# Redesigning a minibinder against a DUF7148 protein

The target was a DUF7148 domain-containing protein from fabids.

Target sequence: MAVPVAKASAGNYGPTDDAEDGVSLGTMVLPLNTDLQRFESLLFQWANSLCQGANLPLPVPLRVDKIPGGARLGFITVGDGKTEVLVYIDCLVFPATDNSAPIFRAIRNGPLKDKEPPGEPRIMRSLLGALKKSVEIASV

Starting binder: GKLTDEEAAKKIYKYAKKFVKKPGKKYRMLFIGLDEDDPDVDYIADVIYNKKKKIYKIVITRYKGDDEETSTVEIPEQ

Structure prediction before any mutation:
Amino acid sequence: MAVPVAKASAGNYGPTDDAEDGVSLGTMVLPLNTDLQRFESLLFQWANSLCQGANLPLPVPLRVDKIPGGARLGFITVGDGKTEVLVYIDCLVFPATDNSAPIFRAIRNGPLKDKEPPGEPRIMRSLLGALKKSVEIASV
Amino acid sequence: GKLTDEEAAKKIYKYAKKFVKKPGKKYRMLFIGLDEDDPDVDYIADVIYNKKKKIYKIVITRYKGDDEETSTVEIPEQ
């Protein structure tokens, strides 16, 4: 009788850190009272502001794509006169279940996922600030 | 007051038991507001479980503004 709850998974990611899903850059348990739609919107705004290079100089340019459950920060590389993204960071929000609070995950993925891209530590520190603000603003 | 390294590690351990699956693999957890008495300090924890010793090694990094401080605490599996 009950309609199965569809699992929200961007690129087959889960809410827990499974092997082979990419390189986990961080997991944060979100408060149960978090408005997740607003939280995702705020994270996407942060991702866009990061790519515009406003207050965080980065060694390589980024692109931002909206993906199911969050945002993808693609590290742009230039080779042979063309651009490509060979490593990216997915910033994902997983809704609460009967057994867990909502969860945020940052995951590095792509063909070059095993090497830290330039500027990743600065991005992750900026992300931590954005998470703090987003949790405060999206608190219901 | 402020959380000591051991107090912070104990709080982190409660979450780490849930998320640390493979022995020897590094798991990074992010915390805002871990210290309710000093909410401007953000915490990052890198946790590795040593199955042989049954110990969680917890590397704690604290950020307050531009300041960064790192410490290490080991907690026996409980």
């Amino acid at each position: 009788m009950a309609v199965p709850v569809a699992k929200a998974s961007a690129g087959n990611y889960g809410p827990t850190d499974d092997a082979e899903d990419g390189v986990s850059l961080g997991t944060m348990v979100l408060p149960l009272n978090t408005d997740l739609q607003r939280f995702e919107s705020l994270l996407f705004q942060w991702a866009n502001s990061l790519c515009q290079g406003a207050n965080l100089p980065l060694p390589v340019p980024l692109r931002v794509d909206k993906i199911p459950g969050g945002a993808r920060l693609g590290f742009i590389t230039v080779g042979d006169g063309k651009t490509e993204v060979l490593v990216y960071i997915d910033c994902l929000v997983f809704p609460a279940t009967d057994n867990s609070a909502p969860i945020f995950r940052a995951i590095r993925n792509g063909p070059l996922k095993d090497k830290e891209p330039p500027g990743e530590p600065r991005i992750m520190r900026s992300l931590l600030g954005a998470l703090k603000k987003s949790v405060e603003i999206a608190s219901v | 007051g402020k959380l000591t390294d051991e107090e912070a590690a104990k709080k982190i351990y409660k979450y780490a038991k849930k998320f640390v699956k493979k022995p020897g693999k590094k798991y990074r957890m992010l915390f805002i507001g871990l210290d309710e008495d000093d909410p401007d300090v953000d915490y990052i924890a890198d946790v590795i479980y040593n199955k042989k010793k049954k110990i969680y090694k917890i590397v704690i990094t604290r950020y307050k503004g531009d300041d960064e401080e790192t410490s290490t605490v080991e907690i026996p599996e409980q």

All structures and outcomes here were computed, with each verdict resting on a predicted interface's score rather than a laboratory measurement.

Round 1 tried F19N/R28M, which ranked far worse than the start. Phe19, on the binder's helix, had rested against the target's Thr16, Val29 and Ile103. Arg28, on its first strand, had lain over target Leu25 and Gly26 and shared a backbone hydrogen bond with Thr27. The variant could not be placed reliably. A small polar asparagine seemed a poor substitute for a ring on a hydrophobic patch, though either replacement could have been responsible.

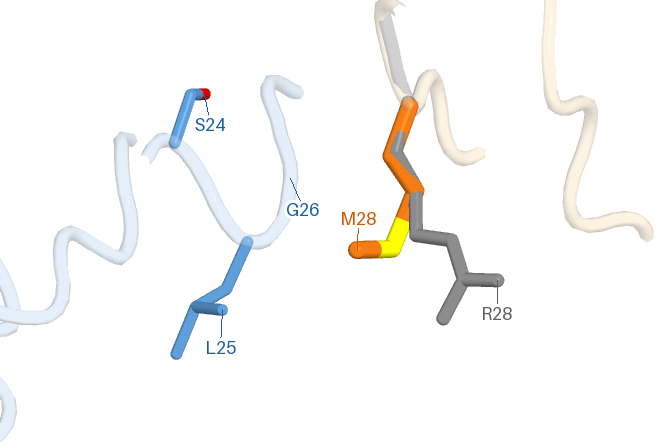
R28M near target Ser24, Leu25 and Gly26, with the variant overlaid on the earlier pose, the old side chain gray, the new one orange and target residues blue. In every panel, a dashed line is a polar contact in that particular model; the text goes by what most predictions agree on, which may be fewer bonds.

In round 2, L30Q/D66Y was far inferior by the score. The binder's Leu30 had sat against target Gly26 and Thr27, bonding backbone to backbone with the latter, while its loop residue Asp66 only grazed target Arg125. No dependable pose emerged. Glutamine can make the same backbone bond, so any harm at position 30 presumably came from its polar side chain.

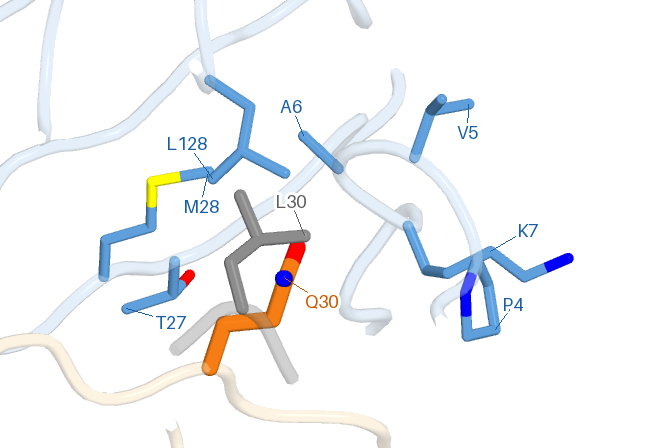
L30Q with target residues including Thr27, Met28 and Leu128.

R28T/L30Y, in round 3, ranked worse than the start. It changed both binder residues that paired with the backbone of target Thr27, shortening one and giving the other a hydroxyl-bearing ring. The predicted arrangement was too uncertain to show which mattered.

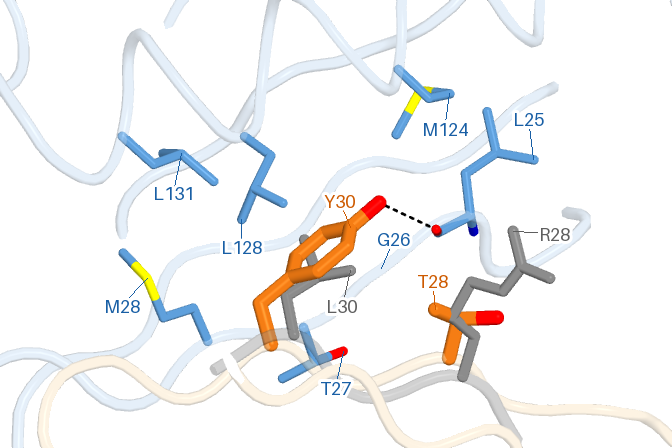
L30Y and R28T with the target's Leu25 to Met28, Met124, Leu128 and Leu131.

Round 4 brought Y15E/I55L, which ranked far better and became the best design so far. On the binder's helix, Tyr15 had leaned on target Val29, which Glu15 hardly reached. Position 55, on the third strand, had no consistent target contact before or after. Meanwhile, binder Met29 gained a contact with target Thr27. Removing the bulky tyrosine may have let the first strand settle, but the contacts did not clearly explain so large a gain.

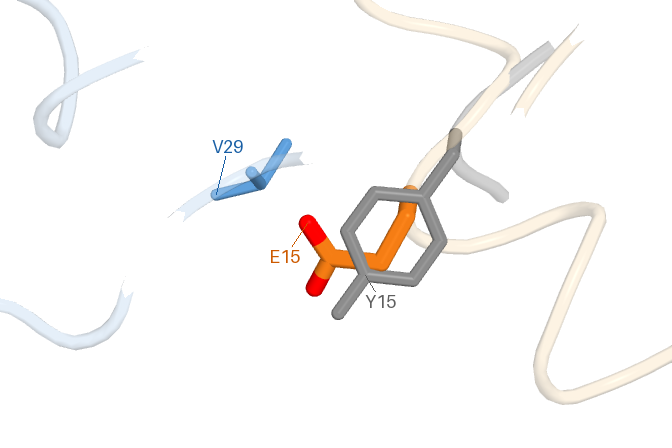
Y15E beside the target's Val29.

Built on that design, round 5's R28N/Y63R ranked far worse. Asn28 only brushed the target strand that Arg28 had paired with. Binder Tyr63 had lain against target Arg125, whereas Arg63 found no lasting partner, perhaps because the two positive charges repelled. The binder shifted, its Phe19 leaving target Thr27 and Val29 and its Lys25 losing a salt bridge to target Asp17.

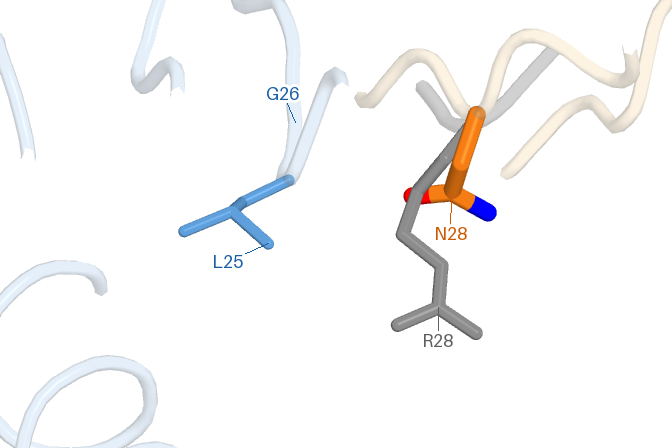
R28N beside the target's Leu25 and Gly26.

Y27D/D42M followed in round 6 and was far inferior by the score. On the binder's second strand, Met42 kept the aspartate's contact with target Leu128 and added Gly129 and Lys132. However, Asp27 lost the tyrosine's contact with target Asp17, plausibly through repulsion between acids. The binder also lost its Lys25 salt bridge, its Phe19 contact with target Thr27 and the hydrogen bond from its Pro39 backbone to target Lys132.

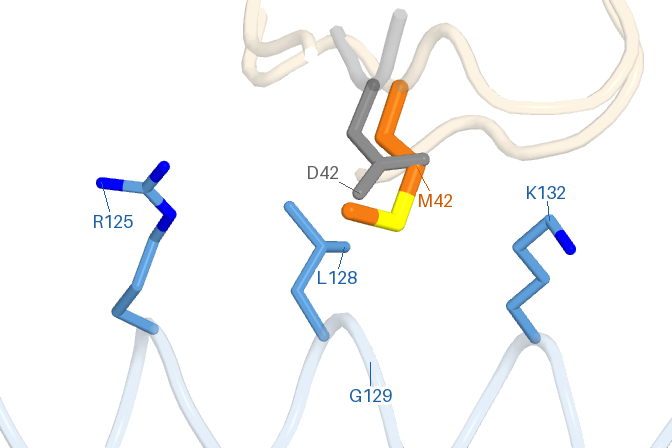
D42M among the target's Arg125, Leu128, Gly129 and Lys132.

Round 7, F19Y/M29F/Y63F, ranked about level with the best design so far and was not kept. Binder Tyr19 held on to target Val29 and Ile103 but not Thr16 or Thr27. Phe29 met target Thr27 as methionine had, and Phe63 touched target Leu128 as well as Arg125. New hydrogen bonds to target Asp18 appeared elsewhere. Each replacement preserved a large, mostly nonpolar side chain, which may explain the tolerance.

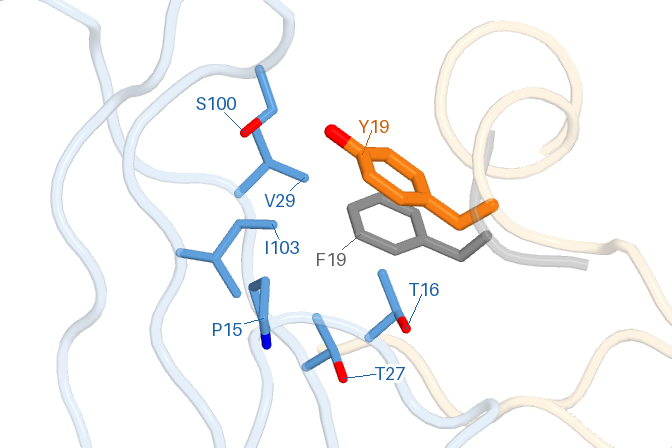
F19Y with target residues including Thr16, Thr27, Val29 and Ile103.

In round 8, L30F/I32V was superior by the score and was carried forward. Binder Leu30 had touched only the target strand, from Gly26 to Met28. Phe30 kept the backbone bond to Thr27 and also reached Met124, Leu128 and Leu131 on the target's helix. The smaller Val32, in the adjoining binder loop, retained target Met28 and Lys132 but gave up Val135. A hydrophobic ring spanning strand and helix was the likeliest explanation, although neither replacement was tested alone.

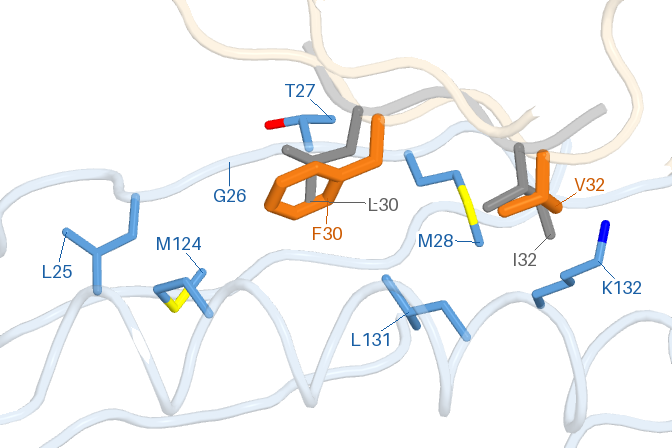
L30F and I32V with the target's Leu25 to Met28, Met124, Leu131 and Lys132.

K21R/F30N/Y43Q ranked far worse in round 9. The binder adopted another pose, in which Asn30 bonded to the backbone of target Leu25 instead of Thr27 and kept only Met124 of the ring's helix contacts. Binder position 21 went from skimming target Asp18 to sitting near the like-charged Lys113, and position 43 lost its faint touch on target Leu128. Without the ring, the strands may have slipped out of register.

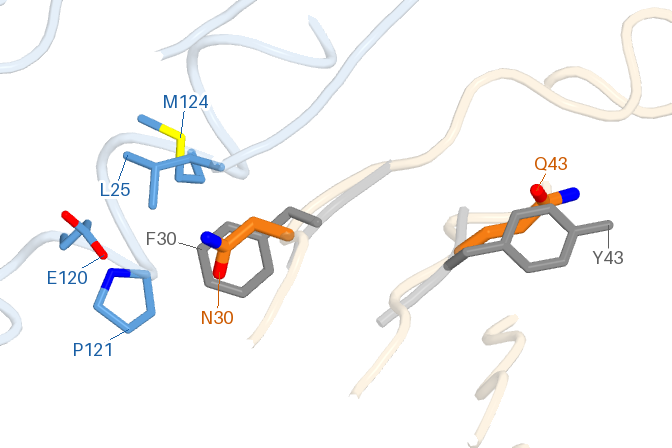
F30N and Y43Q near target Leu25, Glu120, Pro121 and Met124, with the old binder overlaid on the new pose.

Round 10 tested K14E/F31N, and the result was far inferior by the score. Neither binder position consistently touched the target in either design. Binder Phe30 even gained packing against target Thr27, and Asp42 a salt bridge to target Arg125, so the contacts did not explain the drop. Phe31 may have supported the binder's own fold.

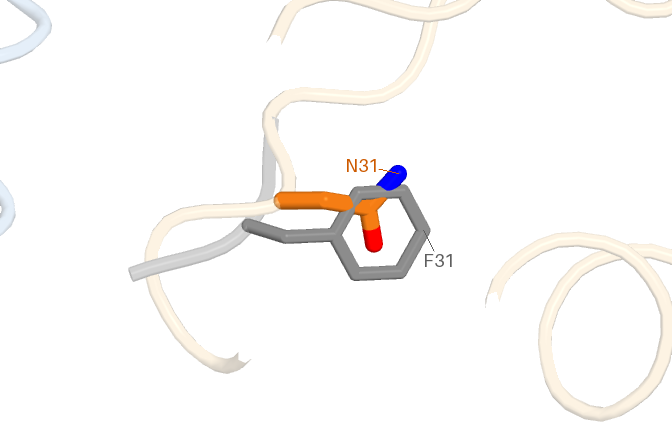
F31N, with no target residue near enough to draw.

With F30M/Y63E, round 11 ranked far worse and yielded no trustworthy pose. Two binder rings disappeared together: Phe30 from between the target's strand and helix, and Tyr63 from target Arg125 and Leu128. Methionine is hydrophobic and glutamate could in principle pair with arginine, but neither offers a broad, rigid face, which may have been what these sites needed.

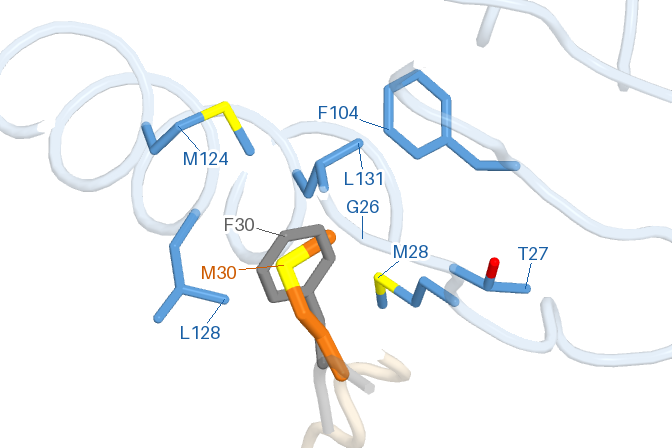
F30M with target residues including Met28, Phe104, Met124, Leu128 and Leu131.

Round 12's K26P/E69A/S71A ranked better and became the best design so far. None of these binder positions had a stable target contact, before or after. Yet binder Tyr27 now lay against target Thr27 and hydrogen-bonded to it, and Phe30 reached target Leu127. Proline restricts the backbone and may have steadied the loop leading into the first strand, though the alanines on the fourth strand could also have contributed.

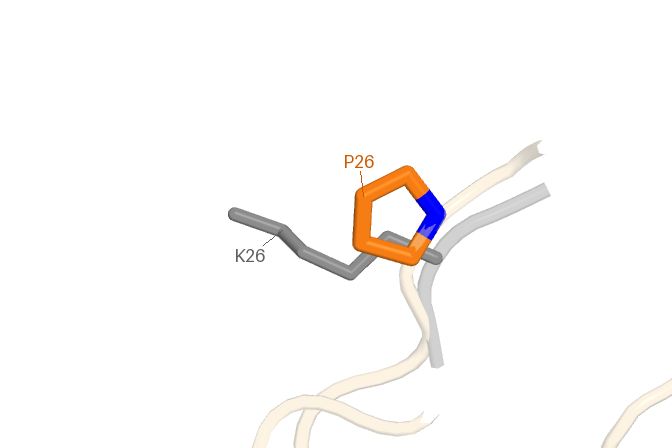
K26P, with no target residue within drawing distance.

In round 13, M29A/F30R was far inferior to that design by the score. Binder Met29 had covered target Thr27, and Phe30 had nestled among target Met28, Leu127, Leu128 and Leu131. The variant's placement was uncertain. Burying a charge among those hydrophobic residues would probably be costly, and alanine offered little to replace the methionine's packing.

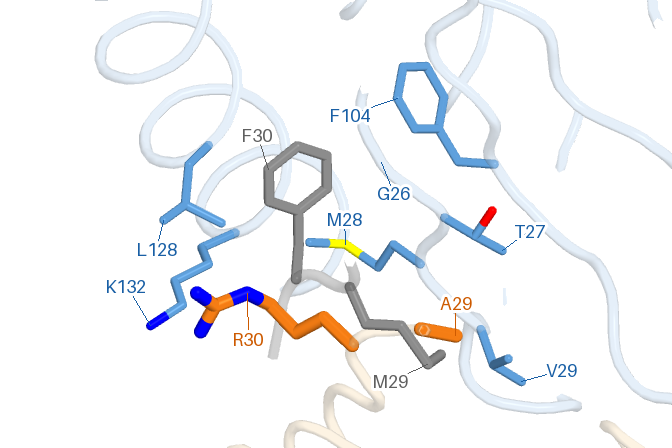
F30R and M29A with the target's Gly26 to Val29, Phe104, Leu128 and Lys132.

V32Y/V41S, in round 14, ranked far worse. Binder Val32 by then touched target Met28, Lys132 and Val135, and tyrosine kept these while adding Pro31. Ser41 lost the valine's glancing contact with target Lys132. Elsewhere, binder Phe30 came off target Leu127 and Asp42 stopped packing against Lys132, suggesting that the bulkier residue disturbed its neighbours' fit.

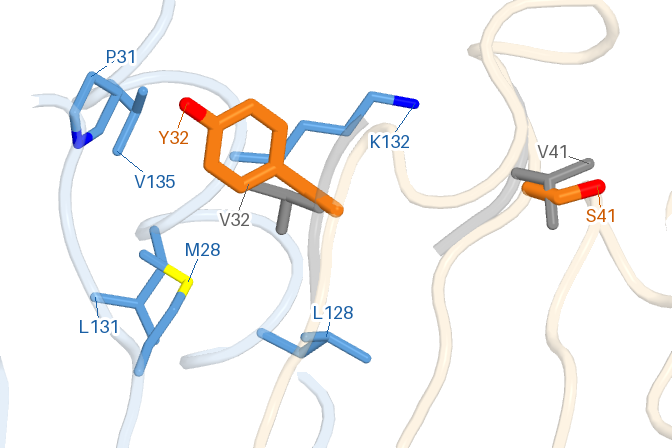
V32Y and V41S with target residues including Met28, Pro31, Lys132 and Val135.

Round 15 introduced F19Q/V32A, which proved far inferior by the score. Binder Gln19 hydrogen-bonded to target Thr27 but abandoned the ring's contacts with Val29 and Ile103. Ala32 reached target Lys132 but no longer Met28 or Val135, and the binder's Tyr27, Met29 and Phe30 also lost interactions. The new contacts apparently could not make up for thinner hydrophobic packing at both sites.

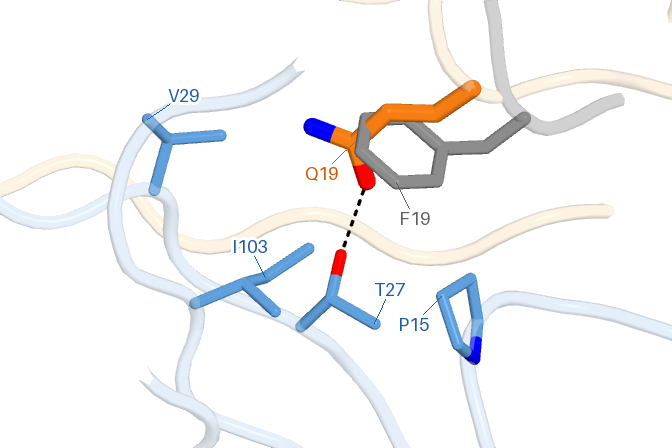
F19Q near the target's Pro15, Thr27, Val29 and Ile103.

In round 16, F30L/V32I ranked far worse. It reversed round 8: binder Leu30 kept the backbone bond to target Thr27 but fell short of Leu127, Leu128 and Leu131, while Ile32 touched the same target residues as valine. At target Lys132, binder Asp40 gained a salt bridge and Asp42 lost its packing. The contacts again pointed to the ring, without isolating it.

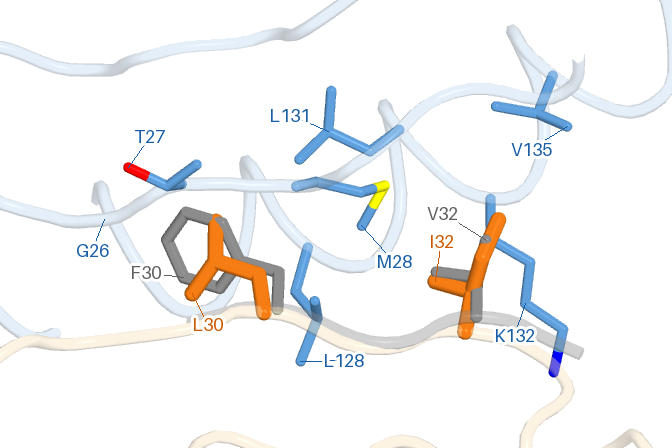
F30L and V32I with the target's Gly26 to Met28, Leu128, Leu131, Lys132 and Val135.

The overall best was the round 12 design, carrying Y15E/K26P/L30F/I32V/I55L/E69A/S71A. It ranked far better than the start, and its interface was predicted with confidence.

Final binder: GKLTDEEAAKKIYKEAKKFVKKPGKPYRMFFVGLDEDDPDVDYIADVIYNKKKKLYKIVITRYKGDDEATATVEIPEQ

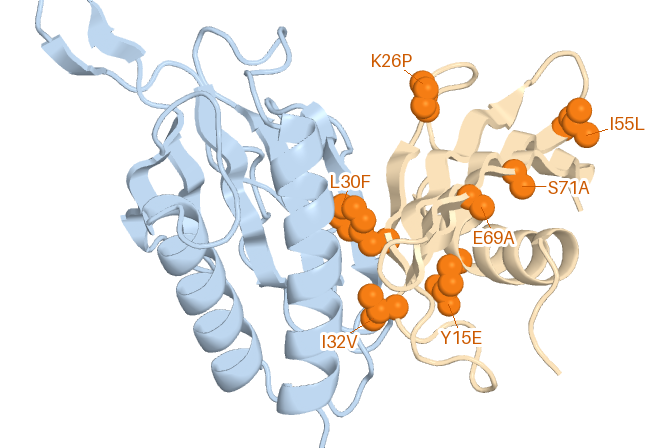
The final complex, with the target pale blue, the binder pale orange and side chains that differ from the start as orange spheres.

The predictions favored a binder strand paired with target Thr27 through the backbones of positions 28 and 30, supported by Tyr27 and a sizeable nonpolar residue at 29. They preferred phenylalanine at 30, reaching the leucines of the target's helix, together with a compact valine at 32 against target Met28 and Val135. Aromatic rings suited binder position 19, over target Val29 and Ile103, and position 63, over target Arg125 and Leu128. The binder's Asp42 added a salt bridge to target Lys132, and its Ile44 covered Leu128.

Because replacements always came in groups, the warnings are inferences. The predictions disfavored polar or charged residues at binder position 30, tyrosine or alanine at 32, replacing Arg28, and exchanging the rings at 19, 27, 31 or 63 for nonaromatic polar side chains. Extra contacts elsewhere did not rescue designs that weakened this modelled core of strand pairing and hydrophobic packing.